What makes a better nanobody against a Bacteroidota HTH domain

The target is an HTH domain-containing protein from Bacteroidota, possibly just one domain of it.

Target sequence: MTTDIFDRIRRIDLLIRMKGTGTAAELAERLGISRAQVYEYINLMKGLGAPIKYCKYRQSYFYNEEGKFYTCFIHKDAAVLEIPQLHD

Starting nanobody, numbered sequentially rather than by an antibody scheme: QVQLQESGGGLVQAGGSLRLSCAASGGTVSTYDMGWFRQAPGKEREFVAASLSGDGSAYYADSVRGRFTISRDNAKNTVYLEMNSLKPEDTAVYYCAAVDSDGGTLSDPDDYDFWGQGTQVTVSS

Predicted starting complex, target first:
Amino acid sequence: MTTDIFDRIRRIDLLIRMKGTGTAAELAERLGISRAQVYEYINLMKGLGAPIKYCKYRQSYFYNEEGKFYTCFIHKDAAVLEIPQLHD
Amino acid sequence: QVQLQESGGGLVQAGGSLRLSCAASGGTVSTYDMGWFRQAPGKEREFVAASLSGDGSAYYADSVRGRFTISRDNAKNTVYLEMNSLKPEDTAVYYCAAVDSDGGTLSDPDDYDFWGQGTQVTVSS
Repeated sequence: MTTDIFDRIRRIDLLIRMKGTGTAAELAERLGISRAQVYEYINLMKGLGAPIKYCKYRQSYFYNEEGKFYTCFIHKDAAVLEIPQLHD
Repeated sequence: QVQLQESGGGLVQAGGSLRLSCAASGGTVSTYDMGWFRQAPGKEREFVAASLSGDGSAYYADSVRGRFTISRDNAKNTVYLEMNSLKPEDTAVYYCAAVDSDGGTLSDPDDYDFWGQGTQVTVSS
């Protein structure tokens, strides 16, 4: 159950980076979840710092700044590092 | 297109309660995602609460969760914001907003197409 949340976030992150989510309703259908759950995931990801915007013209969510979402444990001494994917 | 008019603002002491109303005309609220935003002097407009069309799921900013409740009355074509346990930092002009798109993030004012004129809420200490 909790692992399903992380798997959803990873899938949503990939689709956002590809600019291929569709509308909230289309993303919900693709993921097999409700439109309300899509907004819950989007707001969770935004609360964790993801710069998610929605483009009505392209009908897709996208990141307003380059980056990607990670779910990982960060050791105490690594707290000065901002984003793990800076090496991409 | 839909027009929105907020009411119910006023002066209240800290710890008090208010209920804001957003009456719609020229459109039916049940078909829109509805949001409440607020703007304090010198600050940017910030998200307060949203209610989805369809199932009516509600979303809240962390600063108001547990204190504010968004609701709808389709018979009156009206959306409400019930505000409890008010604090001086809740002082702002409160705006009602609507969008008929099922995109966006609900918390971004740029996603909303229709706006009311706002109602002032002042919470004294």

All structures and binding changes here are computed predictions, not laboratory measurements.

1. What do S101→V and G104→I do to the starting nanobody? Predicted affinity falls sharply relative to the baseline, meaning the best design so far. In the binder's CDR3, S101 has no consistent target contact, while G104 forms a backbone hydrogen bond with target Y61. Two branched side chains may constrain the loop, but the variant cannot be placed reliably on the target, so the cause is uncertain.

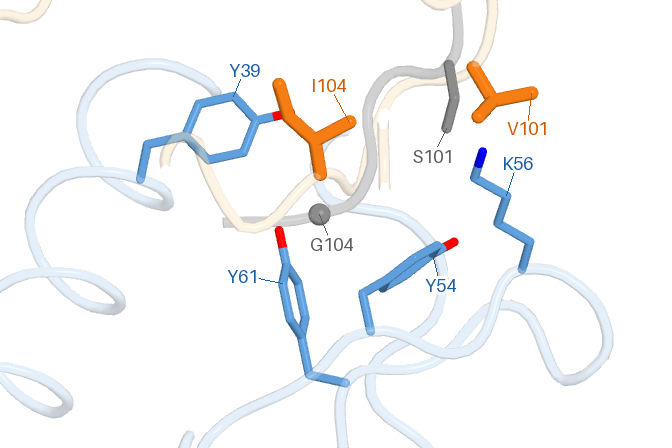
G104→I and S101→V near target Y39, Y54, K56 and Y61, with old side chains gray, new ones orange and target residues blue. Each close-up shows one of several predicted models, with close polar atoms joined by dashes; a bond that most other predictions lack is treated as absent in the text.

2. How does G104→I fare alongside T105→I? The variant is predicted to bind more weakly. Baseline T105 rests against target I42, K46 and Y61 and hydrogen-bonds to K46. Isoleucine removes its hydroxyl while bulk is added next door, though no dependable model of the complex shows which matters.

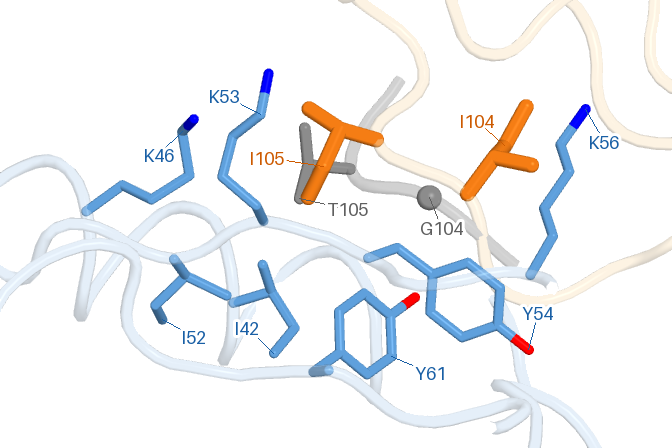
T105→I and G104→I near target I42, K46 and Y61.

3. What about Y59→T with T105→D? The predicted effect is negative. In CDR2, binder Y59 lies against target E40 and hydrogen-bonds to the backbone of A36, a reach threonine probably lacks. Aspartate at 105 could pair with target K46 but would bring charge into a partly nonpolar site. With the binding geometry uncertain, both ideas are inferences.

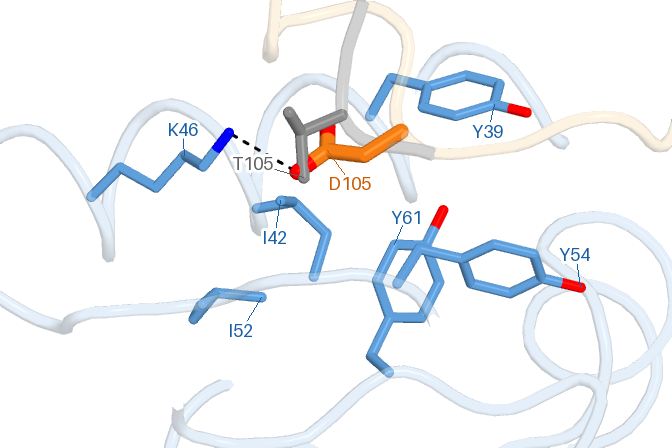
T105→D near target I42, K46 and Y61.

4. What happens when D33→N accompanies G104→I? This variant is expected to be a weaker binder. Asparagine lacks the charge behind the salt bridge from CDR1's D33 to target R35, and isoleucine removes glycine's flexibility. No trustworthy arrangement emerges, and neither edit can be singled out.

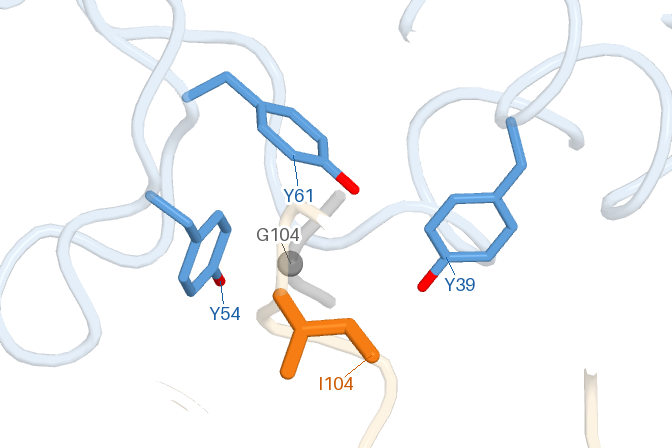
G104→I near target Y39, Y54 and Y61.

5. What does T105→I do alone? It is predicted to be neutral, and the baseline stays. I105 keeps contact with target K46 and Y61 and trades I42 for K53. The hydrogen bonds from binder 105 and S107 to K46 disappear, as does the backbone bond between binder D102 and target A24. Nonpolar contact may offset these losses. The result also points to G104→I as the liability in variant 2.

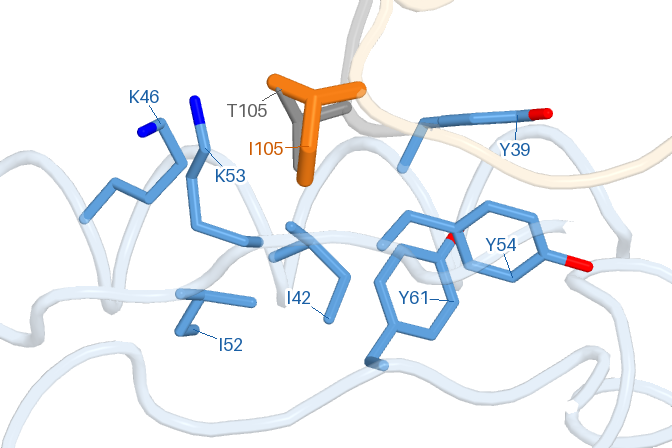
T105→I near target I42, K46, K53 and Y61.

6. How do S57→L and Y59→G affect CDR2? Predicted affinity falls. Binder S57 only grazes target A36, whereas Y59 engages both A36 and E40. Glycine removes that ring entirely, which leucine nearby may be unable to make up for, although the new complex is too uncertain to interpret.

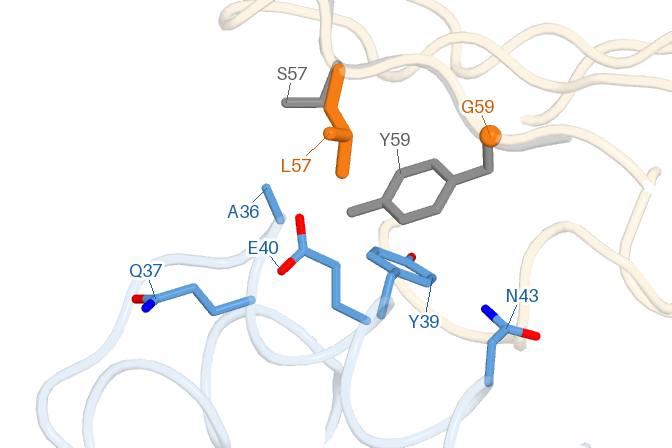
Y59→G and S57→L near target A36, Y39 and E40.

7. What follows from D102→A and D111→N? The pair is predicted to be deleterious. Both CDR3 aspartates bond through their backbones, D102 to target A24 and D111 to target K56. Such bonds could in principle survive substitution, so the lost negative charges may matter, but there is no reliable structure to check.

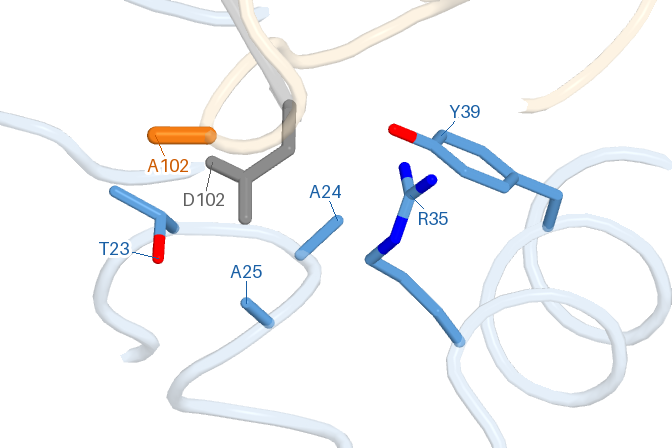
D102→A near target T23, A24 and R35.

8. And D102→R together with G104→Y? The variant is expected to be a much weaker binder. Both positions hold CDR3 close to the target through backbone bonds, to A24 and Y61 respectively. Large side chains may crowd that approach, and arginine could repel target R35. The prediction leaves the nanobody's placement unresolved.

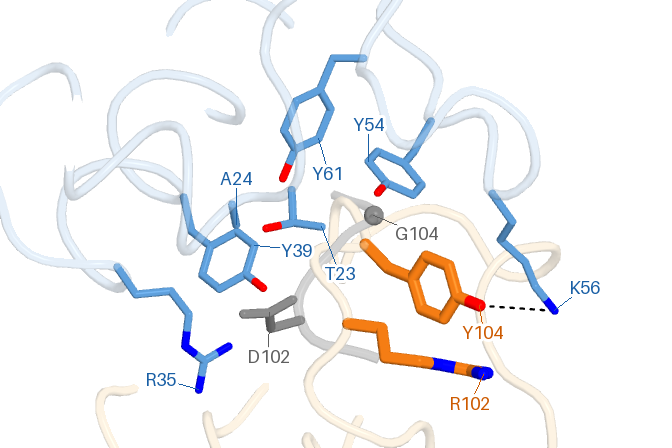
D102→R and G104→Y near target A24, R35 and Y61.

9. How does the loop respond to D102→S and L106→N? The nanobody is predicted to bind more weakly, with no well-defined position on the target. Binder L106 normally lies against the ring of target Y39, for which polar asparagine is plausibly a poorer partner. Position 102 also loses its charge again, so the blame cannot be divided.

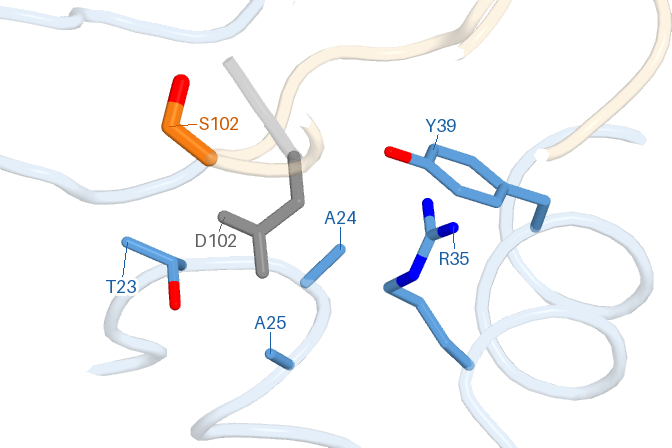
D102→S near target T23, A24 and R35.

10. What is the effect of G104→E with S107→I? The predicted effect is negative. Isoleucine cannot reproduce the hydroxyl bond from binder S107 to target K46, and glutamate adds bulk and charge where G104 meets target Y61. Either might contribute, since the modelled complex is inconclusive.

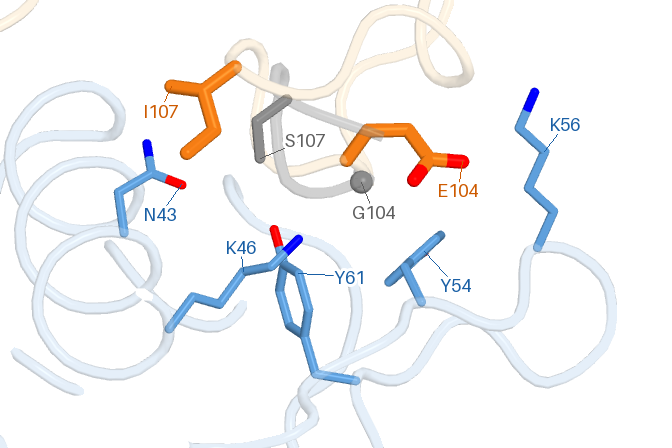
G104→E and S107→I near target K46, Y54 and Y61.

11. What comes of Y59→F and V99→S? Predicted affinity rises, and this variant becomes the baseline. Binder F59 gives up the hydrogen bond to target A36 but keeps E40 and now also meets Y39, suggesting that the ring matters more than the hydroxyl. In CDR3, V99 only brushed target K56, and S99 has no persistent contact. Elsewhere, binder D102 gains a hydrogen bond to target T23, and T105 reaches target I52. Neither edit is tested alone, so the gain belongs to the pair.

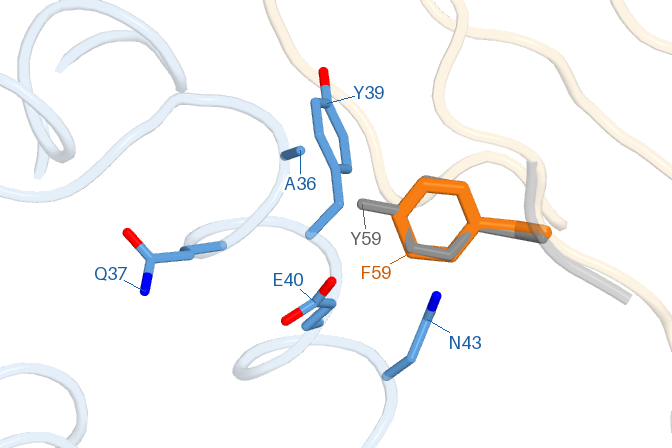
Y59→F near target A36, Y39 and E40.

12. How do D33→N and G104→I behave on this baseline? They are again predicted to be deleterious. Binder N33 loses the salt bridge and only skims target R35 and Y39. I104 keeps the backbone bond to target Y61, but neighbouring G103 loses its own to Y39. These polar links appear to go without compensation.

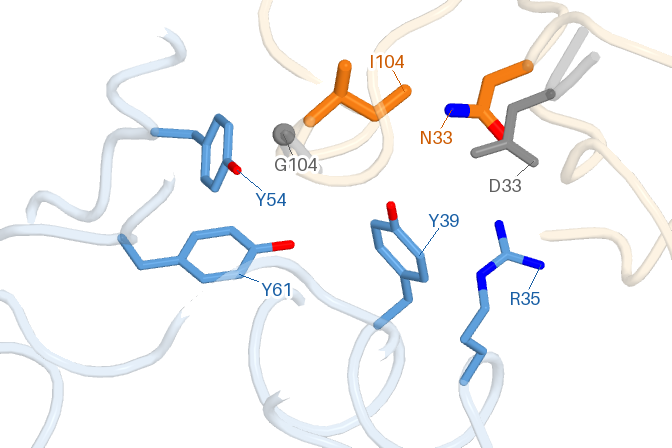
G104→I and D33→N near target R35, Y39 and Y61.

13. What about S53→A with D111→E? Predicted affinity falls. In CDR2, S53 hydrogen-bonds to target R35 through both backbone and side chain, whereas A53 makes only glancing contact. Binder 111 sits loosely by target Y54 and K56 before and after. The lost hold on R35 is therefore the likelier cause, though it is not isolated.

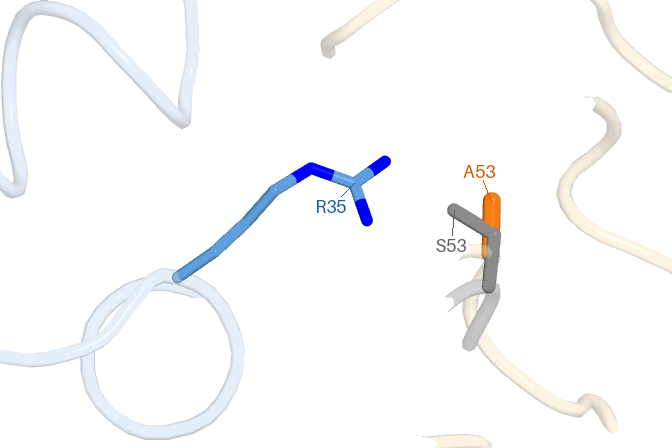
S53→A beside target R35.

14. What if D33→N is paired with T105→I? The variant is predicted to bind more tightly, and both edits join the baseline. Binder N33 exchanges the salt bridge with target R35 for a hydrogen bond to Y39. I105 fits against target K46, I52 and Y61, a largely nonpolar surface if the lysine's carbon chain is included, but no longer meets I42. Binder 105 and S107 lose their hydrogen bonds to K46, while D102 gains a backbone bond to target Y54. Since T105→I was neutral earlier, the benefit seems to depend on the surrounding edits.

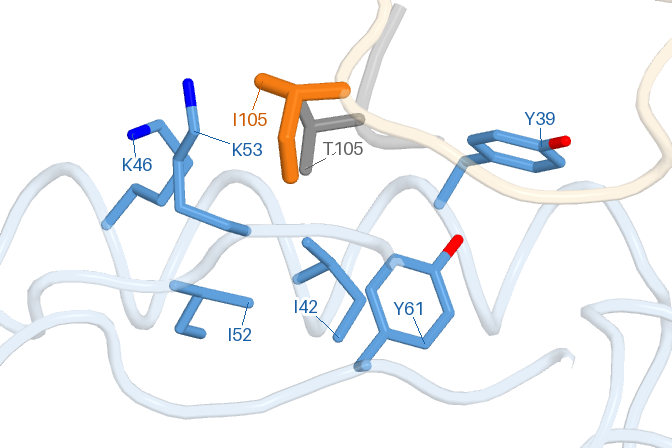
T105→I near target K46, I52 and Y61.

15. What does G104→I do by itself at this point? The predicted effect is positive, and the edit is carried forward. I104 itself only brushes target Y39, Y54 and Y61, and the backbone bond to Y61 passes to binder G103. Binder D102 swaps its hydrogen bond to target T23 for one to Y39, and I105 adds contact with target K53. The gain probably comes from the loop resettling. This design differs from variant 12 only by I105, so the neighbouring residue evidently matters.

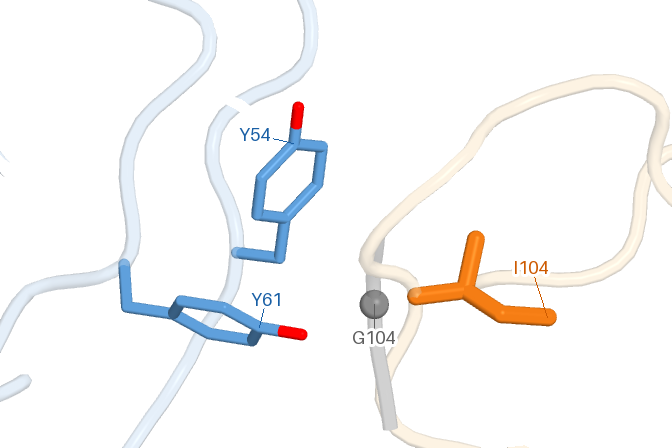
G104→I near target Y54 and Y61.

16. How are S99→Q and S101→Q received? Predicted affinity falls steeply. Binder S101 sits against target K56 and S99 grazes it, while both glutamines touch it only lightly. Binder N33 also loses its hydrogen bond to target Y39, and D102 its backbone bond to target A24. The longer side chains may push CDR3 out of position.

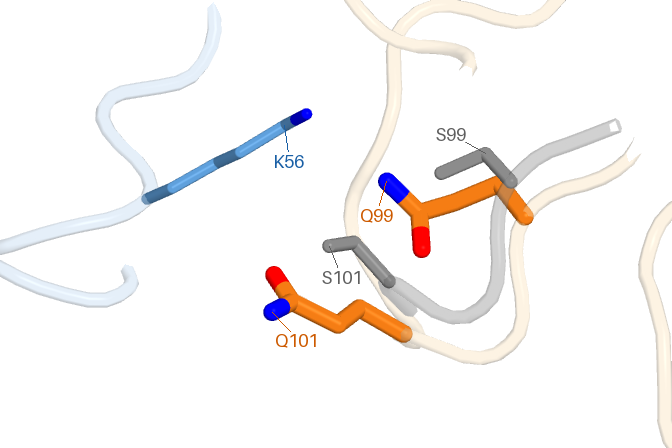
S101→Q and S99→Q near target K56.

17. What do L52→F and F59→R bring to CDR2? A far weaker binder is expected. In the baseline, L52 covers target A36 and Y39, and F59 covers Y39 and E40. Phenylalanine may be too large at 52, and arginine, though it could pair with E40, removes the aromatic ring at 59. No credible bound structure is available to separate these possibilities.

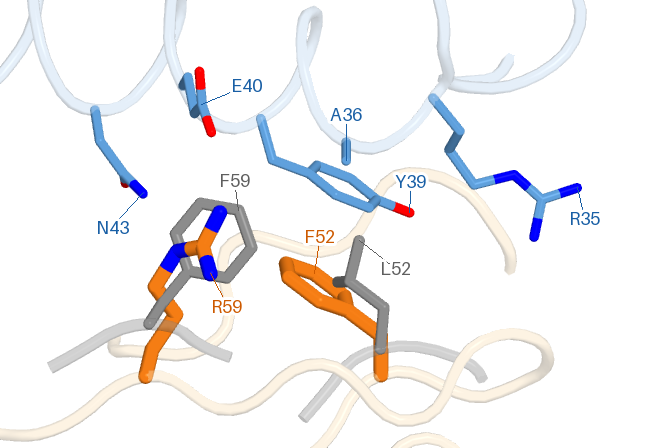
F59→R and L52→F near target A36, Y39 and E40.

18. What happens with G103→L alone? It is predicted to be strongly deleterious, and the complex no longer takes a dependable shape. Binder G103 hydrogen-bonds through its backbone to target Y39 and Y61. Leucine probably lacks room there, or cannot adopt the glycine's backbone conformation.

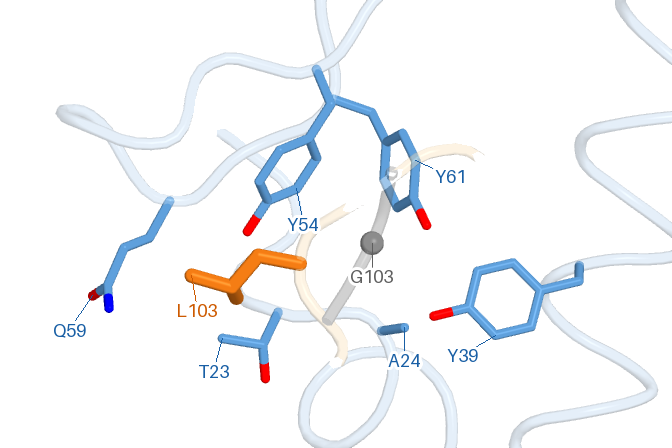
G103→L near target Y39, Y54 and Y61.

The best design overall is variant 15, carrying D33→N, Y59→F, V99→S, G104→I and T105→I. It is predicted to bind far more tightly than the starting nanobody, and its interface is modelled with confidence.

Final sequence: QVQLQESGGGLVQAGGSLRLSCAASGGTVSTYNMGWFRQAPGKEREFVAASLSGDGSAFYADSVRGRFTISRDNAKNTVYLEMNSLKPEDTAVYYCAASDSDGIILSDPDDYDFWGQGTQVTVSS

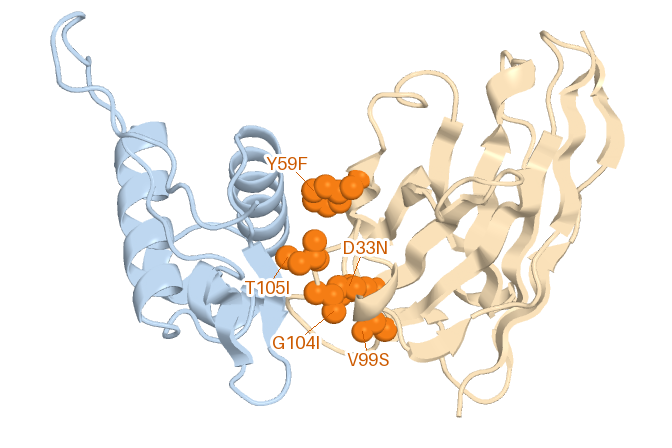
The whole final complex, with the target pale blue, the binder pale orange and side chains that differ from the start as orange spheres.

The predictions favor a binder that surrounds target Y39, with nonpolar L52, F59 and L106 against it and hydrogen bonds from N33, D102 and the G103 backbone. Binder D102 also bonds to target A24, A25 and Y54 and forms a salt bridge with R35, which the hydroxyl of binder S53 helps to hold. Isoleucine at 105 suits the patch formed by target K46, I52, K53 and Y61, while binder D108 and D113 supply negative charges for target K53 and K56.

The predictions also favor glycine at 103 and small residues at 99 and 101. Isoleucine at 104 helps only in the design that already has N33, F59, S99 and I105. Bulk at 103 is the clearest thing to avoid. Replacing D102, removing the ring at 59 or the hydroxyl at 53, enlarging L52 and making 106 polar are all disfavored too, though that evidence comes only from paired edits.